# Substitutions in a minibinder against a Crp/Fnr family regulator

The target was a putative Crp/Fnr family transcriptional regulator from Cyanophyceae, possibly a single domain of it.

Target sequence: MTIDSSPLSLTDRLMFLRDVPIFRGINNYDFLRDLAVEMVELHFQPGETIFERGDIGQLLYILSQGQVKIHIGEVELARLEAGAYFGEMSLFDSDPRSASVTAMTPSSCLCLSQPQMQEAIINNPAIALNVIQNLCQRIRRLNQLVSVGAYAG

Starting minibinder, 91 residues: MTREEAEEQAREFQRFAFRLLRVVIAAIIEDNGGIDRSDVRDTAQDLLDVFKEASDVPGADPDVRELLRRVFSLFSSDSDDFVDEFRRFDS

A model of the two together, with the target as the first chain:
Amino acid sequence: MTIDSSPLSLTDRLMFLRDVPIFRGINNYDFLRDLAVEMVELHFQPGETIFERGDIGQLLYILSQGQVKIHIGEVELARLEAGAYFGEMSLFDSDPRSASVTAMTPSSCLCLSQPQMQEAIINNPAIALNVIQNLCQRIRRLNQLVSVGAYAG
Amino acid sequence: MTREEAEEQAREFQRFAFRLLRVVIAAIIEDNGGIDRSDVRDTAQDLLDVFKEASDVPGADPDVRELLRRVFSLFSSDSDDFVDEFRRFDS
Repeated sequence: MTIDSSPLSLTDRLMFLRDVPIFRGINNYDFLRDLAVEMVELHFQPGETIFERGDIGQLLYILSQGQVKIHIGEVELARLEAGAYFGEMSLFDSDPRSASVTAMTPSSCLCLSQPQMQEAIINNPAIALNVIQNLCQRIRRLNQLVSVGAYAG
Repeated sequence: MTREEAEEQAREFQRFAFRLLRVVIAAIIEDNGGIDRSDVRDTAQDLLDVFKEASDVPGADPDVRELLRRVFSLFSSDSDDFVDEFRRFDS
């Protein structure tokens, strides 16, 4: 009945983390191994809300399987596939989540705490550059939604 | 979601992206290994481009846009002066 009956092995986590965009260009094996050992694996059913806009949360989620949507109320801001991540906006502060995230399919995530992400960025600043580039894509998508009047009702 | 909510979301993303960029620059100043100055320049340019693309959406803090222009300029040169200028910006 549980979808977490087959957790990722350490080797599977390492292979996954080497390929994900947030760690692009990070060739530090010891860093990725330490991260893979410490990450928590969480599972979600379709329709399950992972967190709501306004929640206080400190986890970054890297989607290892499935599909999620980022949304505010009924307005979908993005859909994310395995390899993508979300929850990064709480990196520096305990600011409320800026959007909601809901699983669209059976999904699993490898999760990092705020201190783990801060330490990762300090030791591997390229991670921050990768996050900035992803934010640019999200801003462009949001700008497109505004310009086509997706919410002008 | 209203237009105002979308504009506010864009501002939050922009502020967060700039905070990350400041962390990267500080890391380069403290330890020269692992980040190419051209990657910082290109990332600052990407941010400036998304600010320009959002010209019809008033939400970008003018101070953030000016700081991004300064970051792009600082990392487009080979000068050692960027350390002093960045510390002035960060203070």

The site combined a helical surface of the target, including Leu129, Ile132, Leu135, Cys136 and Ile139, with a loop bearing Met89 and Phe92. The binder's first helix laid Phe13, Phe16 and Leu20 against this largely nonpolar surface. Its second helix ran alongside, with Thr43, Leu47 and Val50 facing the target.

All structures and binding outcomes here were computed, and none was measured. Each variant was made from the best design so far and compared with it.

## 1. Q9Y and E12Q

The computed result for Q9Y with E12Q was essentially unaltered binding. In the binder's first helix, Tyr9 gave up the glutamine's hydrogen bond to target Ser98 but spread across target Ile72, Leu77, Met89 and Ile139. Gln12 settled against Ser98. The added nonpolar contact may only have offset the lost bond, and the starting design was kept.

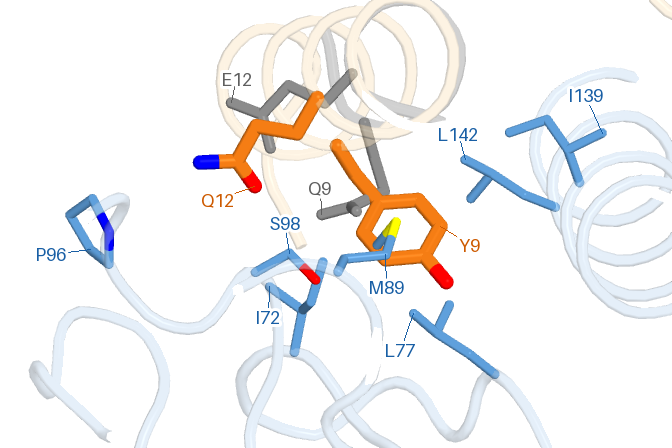
Q9Y and E12Q near target Ile72, Leu77, Met89 and Ser98, with old side chains gray, new ones orange and target residues blue. These views use one predicted model apiece and draw its polar contacts as dashes; a bond that most other predictions lack is treated as absent in the text.

## 2. L20F and L21A

Checked in silico, L20F with L21A looked like a large downgrade. Binder Leu20 had sat among target Phe92, Ala128, Val131 and Ile132, with neighboring Leu21 also touching Ile132. The variant could not be placed reliably on the target, so its contacts were unknown. A rigid ring at 20, a shortened side chain at 21, or both may have spoiled the fit.

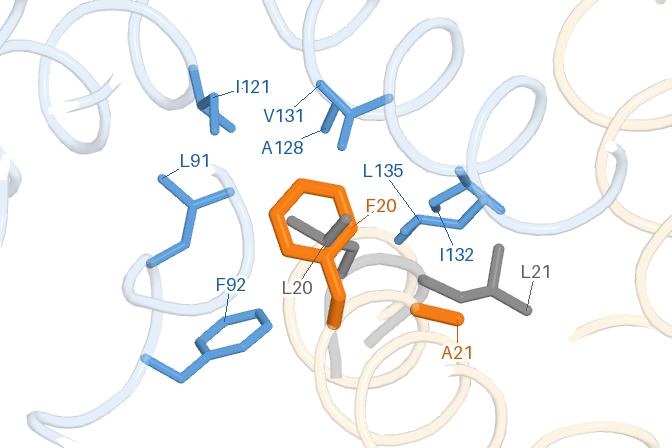
L20F and L21A with target Phe92, Ala128, Val131 and Ile132.

## 3. L20F, L21R and D39R

In the variant carrying L20F, L21R and D39R, the predicted interaction was greatly weakened. Again no dependable complex emerged. Binder Asp39 had only grazed target Leu129, whereas Arg21 put a charge where leucine had met nonpolar target Ile132. Phe20 was shared with the previous variant, making it a suspect without isolating it.

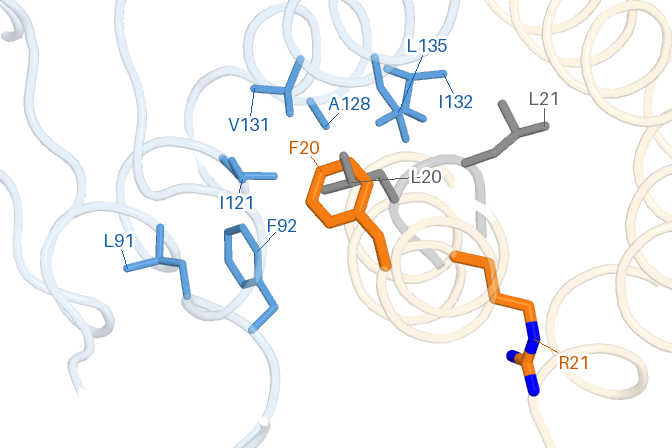
L20F and L21R with target Phe92, Ile121, Val131 and Ile132.

## 4. F16I, L20W and L47I

Weaker binding was computed for F16I, L20W and L47I. Binder Trp20 reached further than leucine, touching target Met117 and Ile121 and hydrogen-bonding to the backbone of Glu88. However, Ile16 lost the phenylalanine's contacts with target Glu88, Leu91 and Phe92, and Ile47 lost target Cys136. The tryptophan's reach apparently did not make up for poorer packing around it.

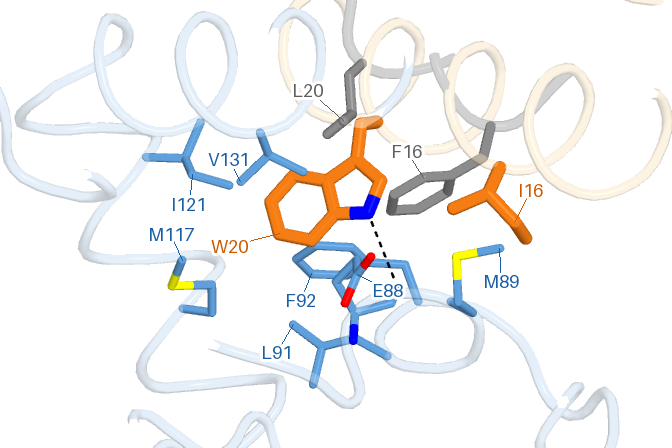
L20W and F16I with target Glu88, Leu91, Phe92, Met117 and Ile121.

## 5. A10V and R19Q

A10V with R19Q looked like an upgrade in silico. Both lay in the binder's first helix. Val10 rested on target Leu142, which alanine had hardly reached. Gln19 stayed against target Phe92 but gave up the salt bridge to Asp93, while binder Glu5 gained one with target Arg53. Better nonpolar filling at 10 was a plausible cause, though not separable from R19Q. This became the best design so far.

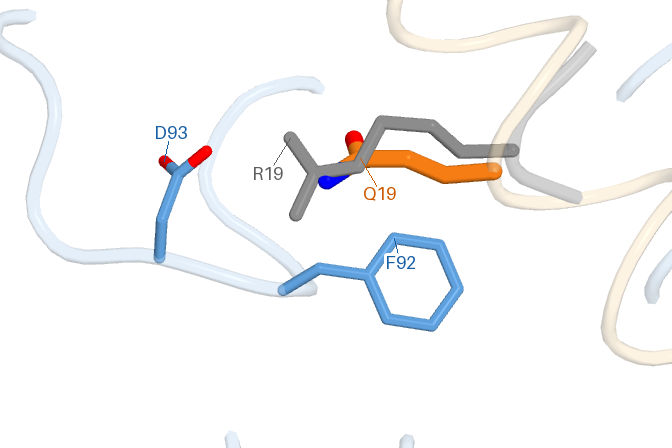
R19Q beside target Phe92 and Asp93.

## 6. A6V, L20F and E53Y

In the A6V, L20F and E53Y variant, the modelled interaction was much weaker. Binder Phe20 kept the leucine's partners and added target Ile121. Val6 met target Val146 instead of Tyr151, and Tyr53 remained marginal. Binder Glu5 lost its salt bridge to target Arg53. These shifts did not readily explain so large a drop.

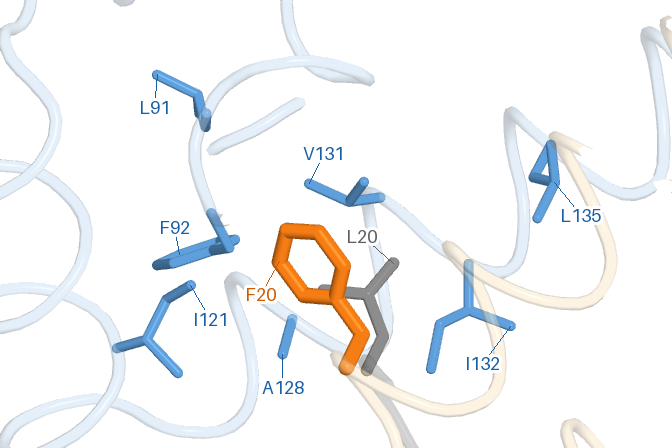
L20F among target Phe92, Ile121, Ala128, Val131 and Ile132.

## 7. E12R and V50Q

The calculation for E12R with V50Q gave weaker binding. Binder position 12 hardly engaged the target with either charge. In the second helix, Gln50 gained a hydrogen bond to the backbone of target Arg140 but lost the valine's contact with Cys136. A polar amide may have suited that patch less well than a compact nonpolar group.

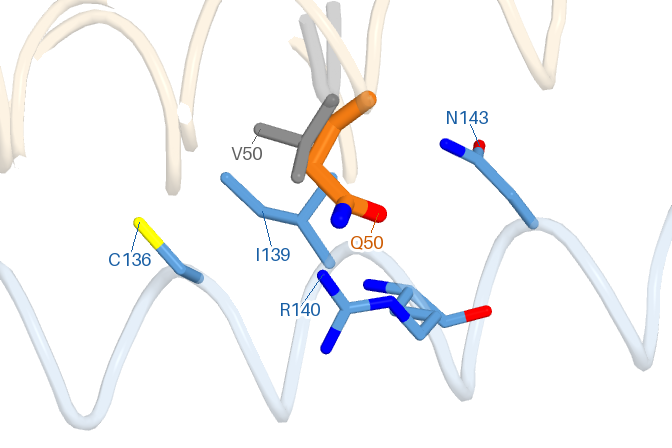
V50Q near target Cys136, Ile139, Arg140 and Asn143.

## 8. I35F, T43Y and V50Q

Checked in silico, I35F, T43Y and V50Q amounted to a major downgrade. Phe35, in the binder's loop, added contact with target Ala126. Tyr43 lost the threonine's hydrogen bond to target Gln133 and its contact with Ile132, and Gln50 was left skimming the surface. Binder Leu47 also lost Ile132, suggesting that the bulky tyrosine disturbed the seating of the second helix.

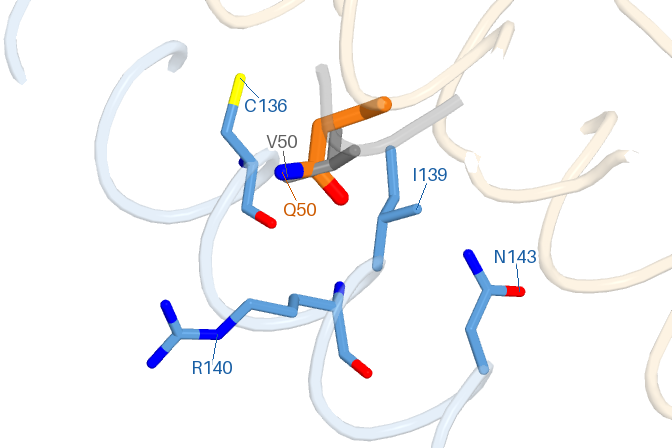
V50Q with target Cys136, Ile139 and Arg140.

## 9. Q9R, F13A and V50Q

With Q9R, F13A and V50Q, the predicted interaction was roughly preserved. Binder Arg9 lost the glutamine's hydrogen bond to the backbone of target Ser98 and reached Leu142, although it lay near the like charge of target Arg53. Ala13 retained only target Ile139, and Gln50 again lost Cys136. The contacts did not explain why removing the ring at 13 cost so little here. The variant was not adopted.

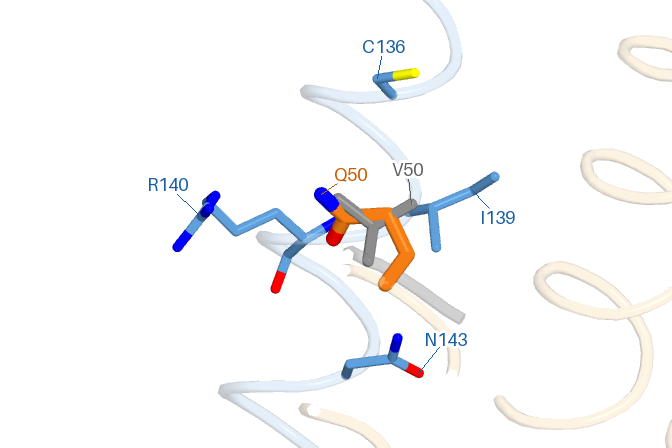
V50Q beside target Cys136, Ile139, Arg140 and Asn143.

## 10. A6W, L20D and V50Q

Far weaker binding was computed for A6W, L20D and V50Q, and no trustworthy binding arrangement was found. Binder Asp20 would put a carboxylate into the nonpolar pocket around target Phe92 and Ile132, where shedding water is costly. That seemed the likeliest problem, although bulky Trp6 and polar Gln50 could have contributed.

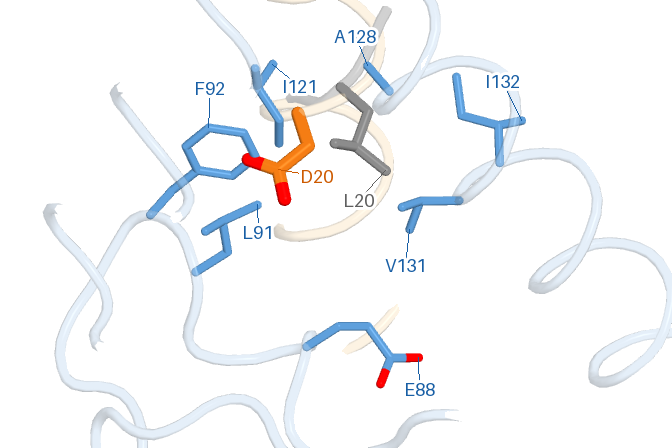
L20D, with the variant laid onto the earlier design's pose, among target Phe92, Ala128, Val131 and Ile132.

## 11. L20M, I35L and D56R

L20M, I35L and D56R looked like a wash in silico. Binder Met20 kept all the leucine's partners, as might be expected of a flexible nonpolar chain of similar size. Leu35 added target Ala126, position 56 stayed clear of the target, and binder Phe16 lost target Phe92. The best design so far was unchanged.

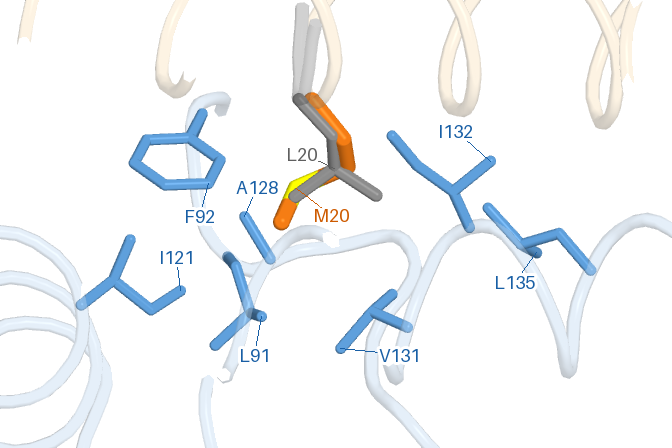
L20M among target Phe92, Ala128, Val131 and Ile132.

## 12. Q19R and V50Q

In the Q19R and V50Q variant, the predicted interaction was weakened. Restoring binder Arg19 restored the salt bridge to target Asp93. Gln50 hydrogen-bonded to the backbone of target Cys136 but lost its contacts with Arg140 and Asn143. Either substitution could have been responsible, and the new polar bonds brought no net benefit.

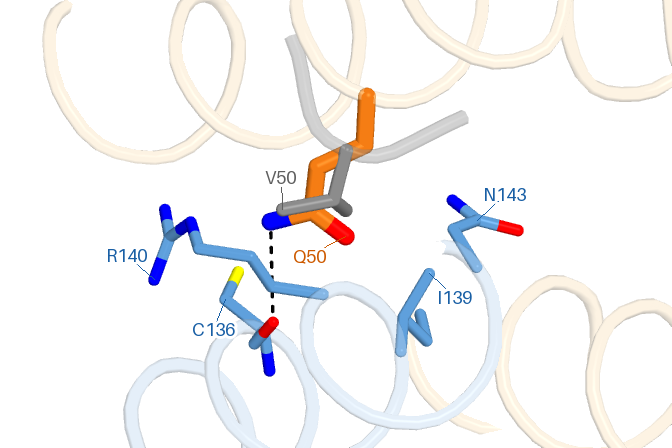
V50Q with target Cys136, Ile139, Arg140 and Asn143.

## 13. L20Q, D46N and V57T

The computed outcome for L20Q, D46N and V57T was weaker binding. Binder Gln20 lost target Ala128 and Val131, while binder Gln19 and Val23 came away from target Phe92. Thr57 lost the valine's contact with target Val146, and Asn46 remained peripheral. Making the nonpolar contacts at 20 and 57 more polar probably loosened both areas.

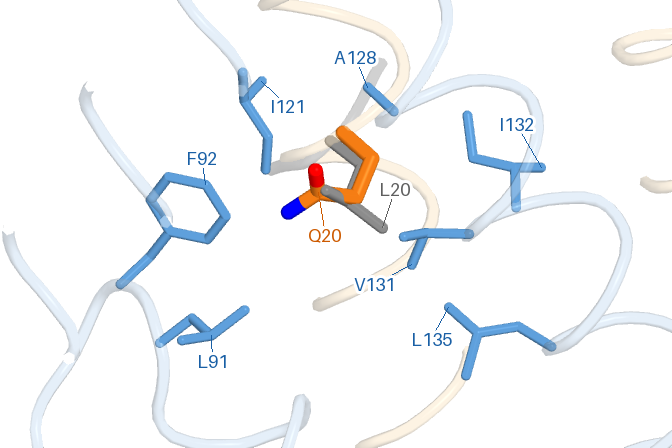
L20Q near target Phe92, Ala128, Val131 and Ile132.

## 14. L20F and D39S

Checked in silico, L20F with D39S looked like a steep downgrade. Binder Phe20 lost target Ala128 and picked up Leu91, which binder Phe16 relinquished. Ser39, like the aspartate, only brushed target Leu129. Every variant containing Phe20 had fared far worse, which implicated it. Shape seemed a likelier reason than size alone, since the variant with the larger tryptophan had suffered less.

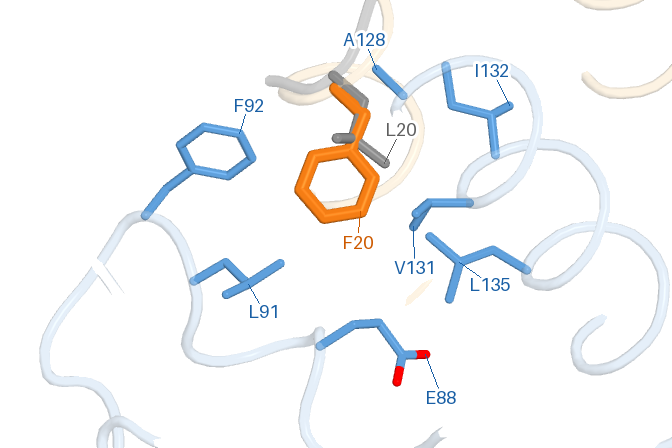
L20F with target Leu91, Phe92, Ala128 and Ile132.

## 15. F13V, I35Q and D46Y

In the F13V, I35Q and D46Y variant, the modelled interaction was weakened. Binder Gln35 hydrogen-bonded to the backbone of target Ala126, and Tyr46 to target Arg140. Val13 gained target Leu135 but lost Arg138 and Leu142. Losing the ring may have mattered, but alanine had been tolerated there in variant 9, so the cause remained uncertain.

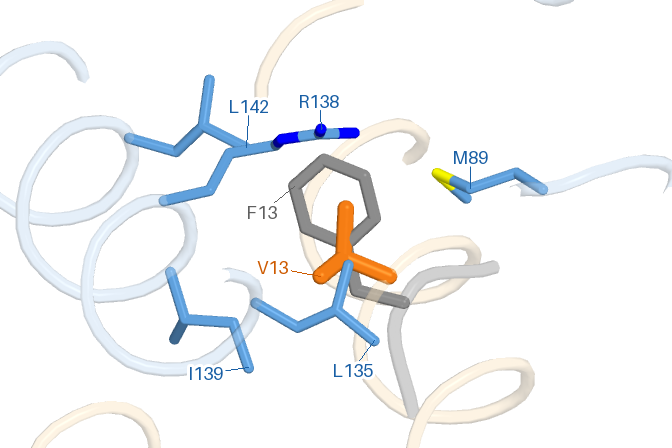
F13V among target Met89, Leu135, Arg138, Ile139 and Leu142.

## 16. E5Y and A27K

Binding was computed to be about the same with E5Y and A27K. Binder Tyr5 exchanged the salt bridge to target Arg53 for nonpolar contact with Ile72 and Val75. Nearby, binder Met1 lost contacts while Thr2 and Arg3 gained some. Lys27 stayed against target Pro125. The changes seemed to balance, and neither substitution was carried forward.

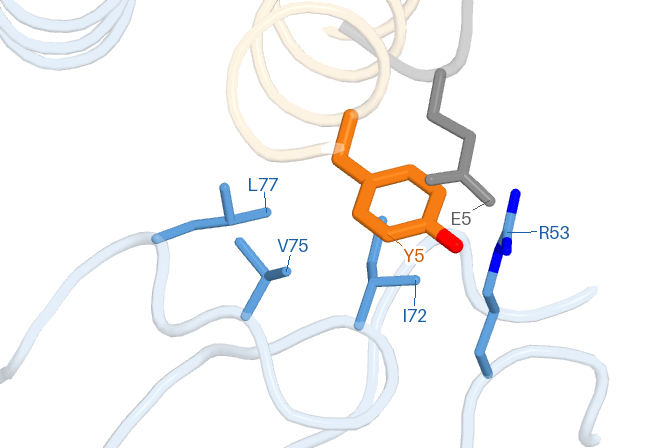
E5Y near target Arg53, Ile72, Val75 and Leu77.

## 17. Q14M, V40A and P58Y

Q14M, V40A and P58Y looked like an upgrade in silico. Binder positions 14 and 58 had lacked any lasting contact with the target. Now Met14 lay against target Ile139, and Tyr58, in the second helix, hydrogen-bonded to target Asn143 while its ring met Val146. Ala40 remained marginal, and binder Asp46 gained a salt bridge to target Arg140. Widening the interface probably helped, though no substitution was isolated. This became the best design so far.

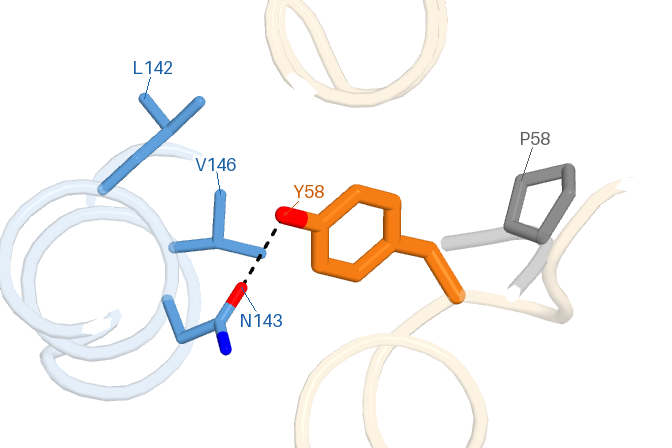
P58Y, with the old binder laid onto the new pose, beside target Leu142, Asn143 and Val146.

## 18. E5Q, Q9R and N32R

In the E5Q, Q9R and N32R variant, the predicted interaction was strengthened. Binder Arg9 traded target Ile72 for Leu77, kept Leu142, and hydrogen-bonded to Ser98, whose backbone the glutamine had bound. Gln5 and Arg32 only grazed the target. Binder Val10 gained target Ile139, and Phe13 gained Leu142, suggesting a better-seated first helix. Arg9 had brought no net gain in variant 9, so any benefit probably depended on its companions. All three substitutions were kept.

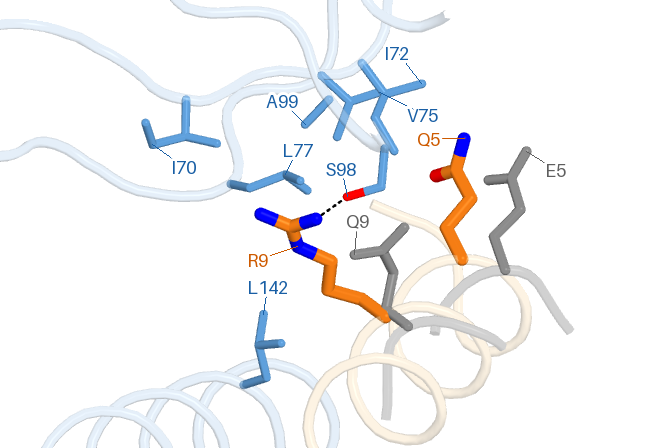
Q9R and E5Q near target Ile72, Val75, Leu77, Ser98 and Leu142.

## The final design and the target's preferences

Variant 18 was the overall best, with a confidently modelled interface and far better predicted binding than the start. It carried E5Q, Q9R, A10V, Q14M, R19Q, N32R, V40A and P58Y.

Final sequence: MTREQAEERVREFMRFAFQLLRVVIAAIIEDRGGIDRSDARDTAQDLLDVFKEASDVYGADPDVRELLRRVFSLFSSDSDDFVDEFRRFDS

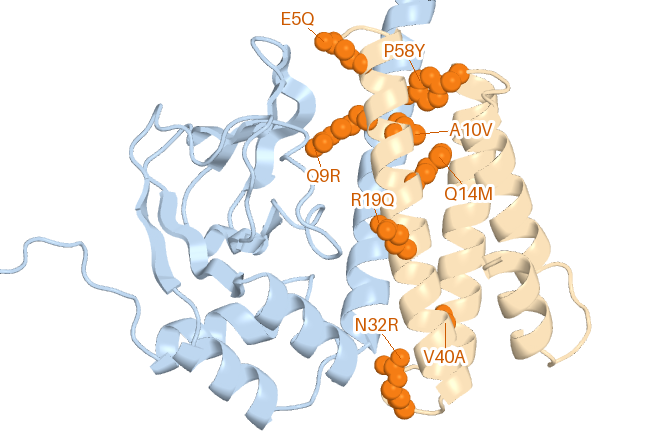
The whole final complex, with the target pale blue, the binder pale orange and side chains that differ from the start as orange spheres.

The predictions favored a nonpolar center on the binder's first helix. Position 20 suited leucine, or methionine, in the pocket formed by target Phe92, Ala128, Val131 and Ile132. Phe16 covered the adjoining target loop and Leu21 met target Ile132. Phe13 made broad contact, though it was not indispensable.

Around this center, the favored designs placed nonpolar Val10 and Met14 against target Ile139. Their second helix used small, polar Thr43 at target Gln133, aliphatic Leu47 and Val50 at Cys136, and acidic Asp46 and Glu53 at Arg140. At the edges, Tyr58 and Arg9 each combined packing with a hydrogen bond, to target Asn143 and Ser98 respectively. Because substitutions came in groups, these preferences were inferences.

The predictions argued most consistently against phenylalanine at binder position 20, and also disfavored variants with tryptophan, aspartate or glutamine there. Tyrosine at 43 was suspect, and glutamine at 50 never appeared in an improved design. Extra hydrogen bonds or salt bridges were generally not worth a loss of nonpolar fit.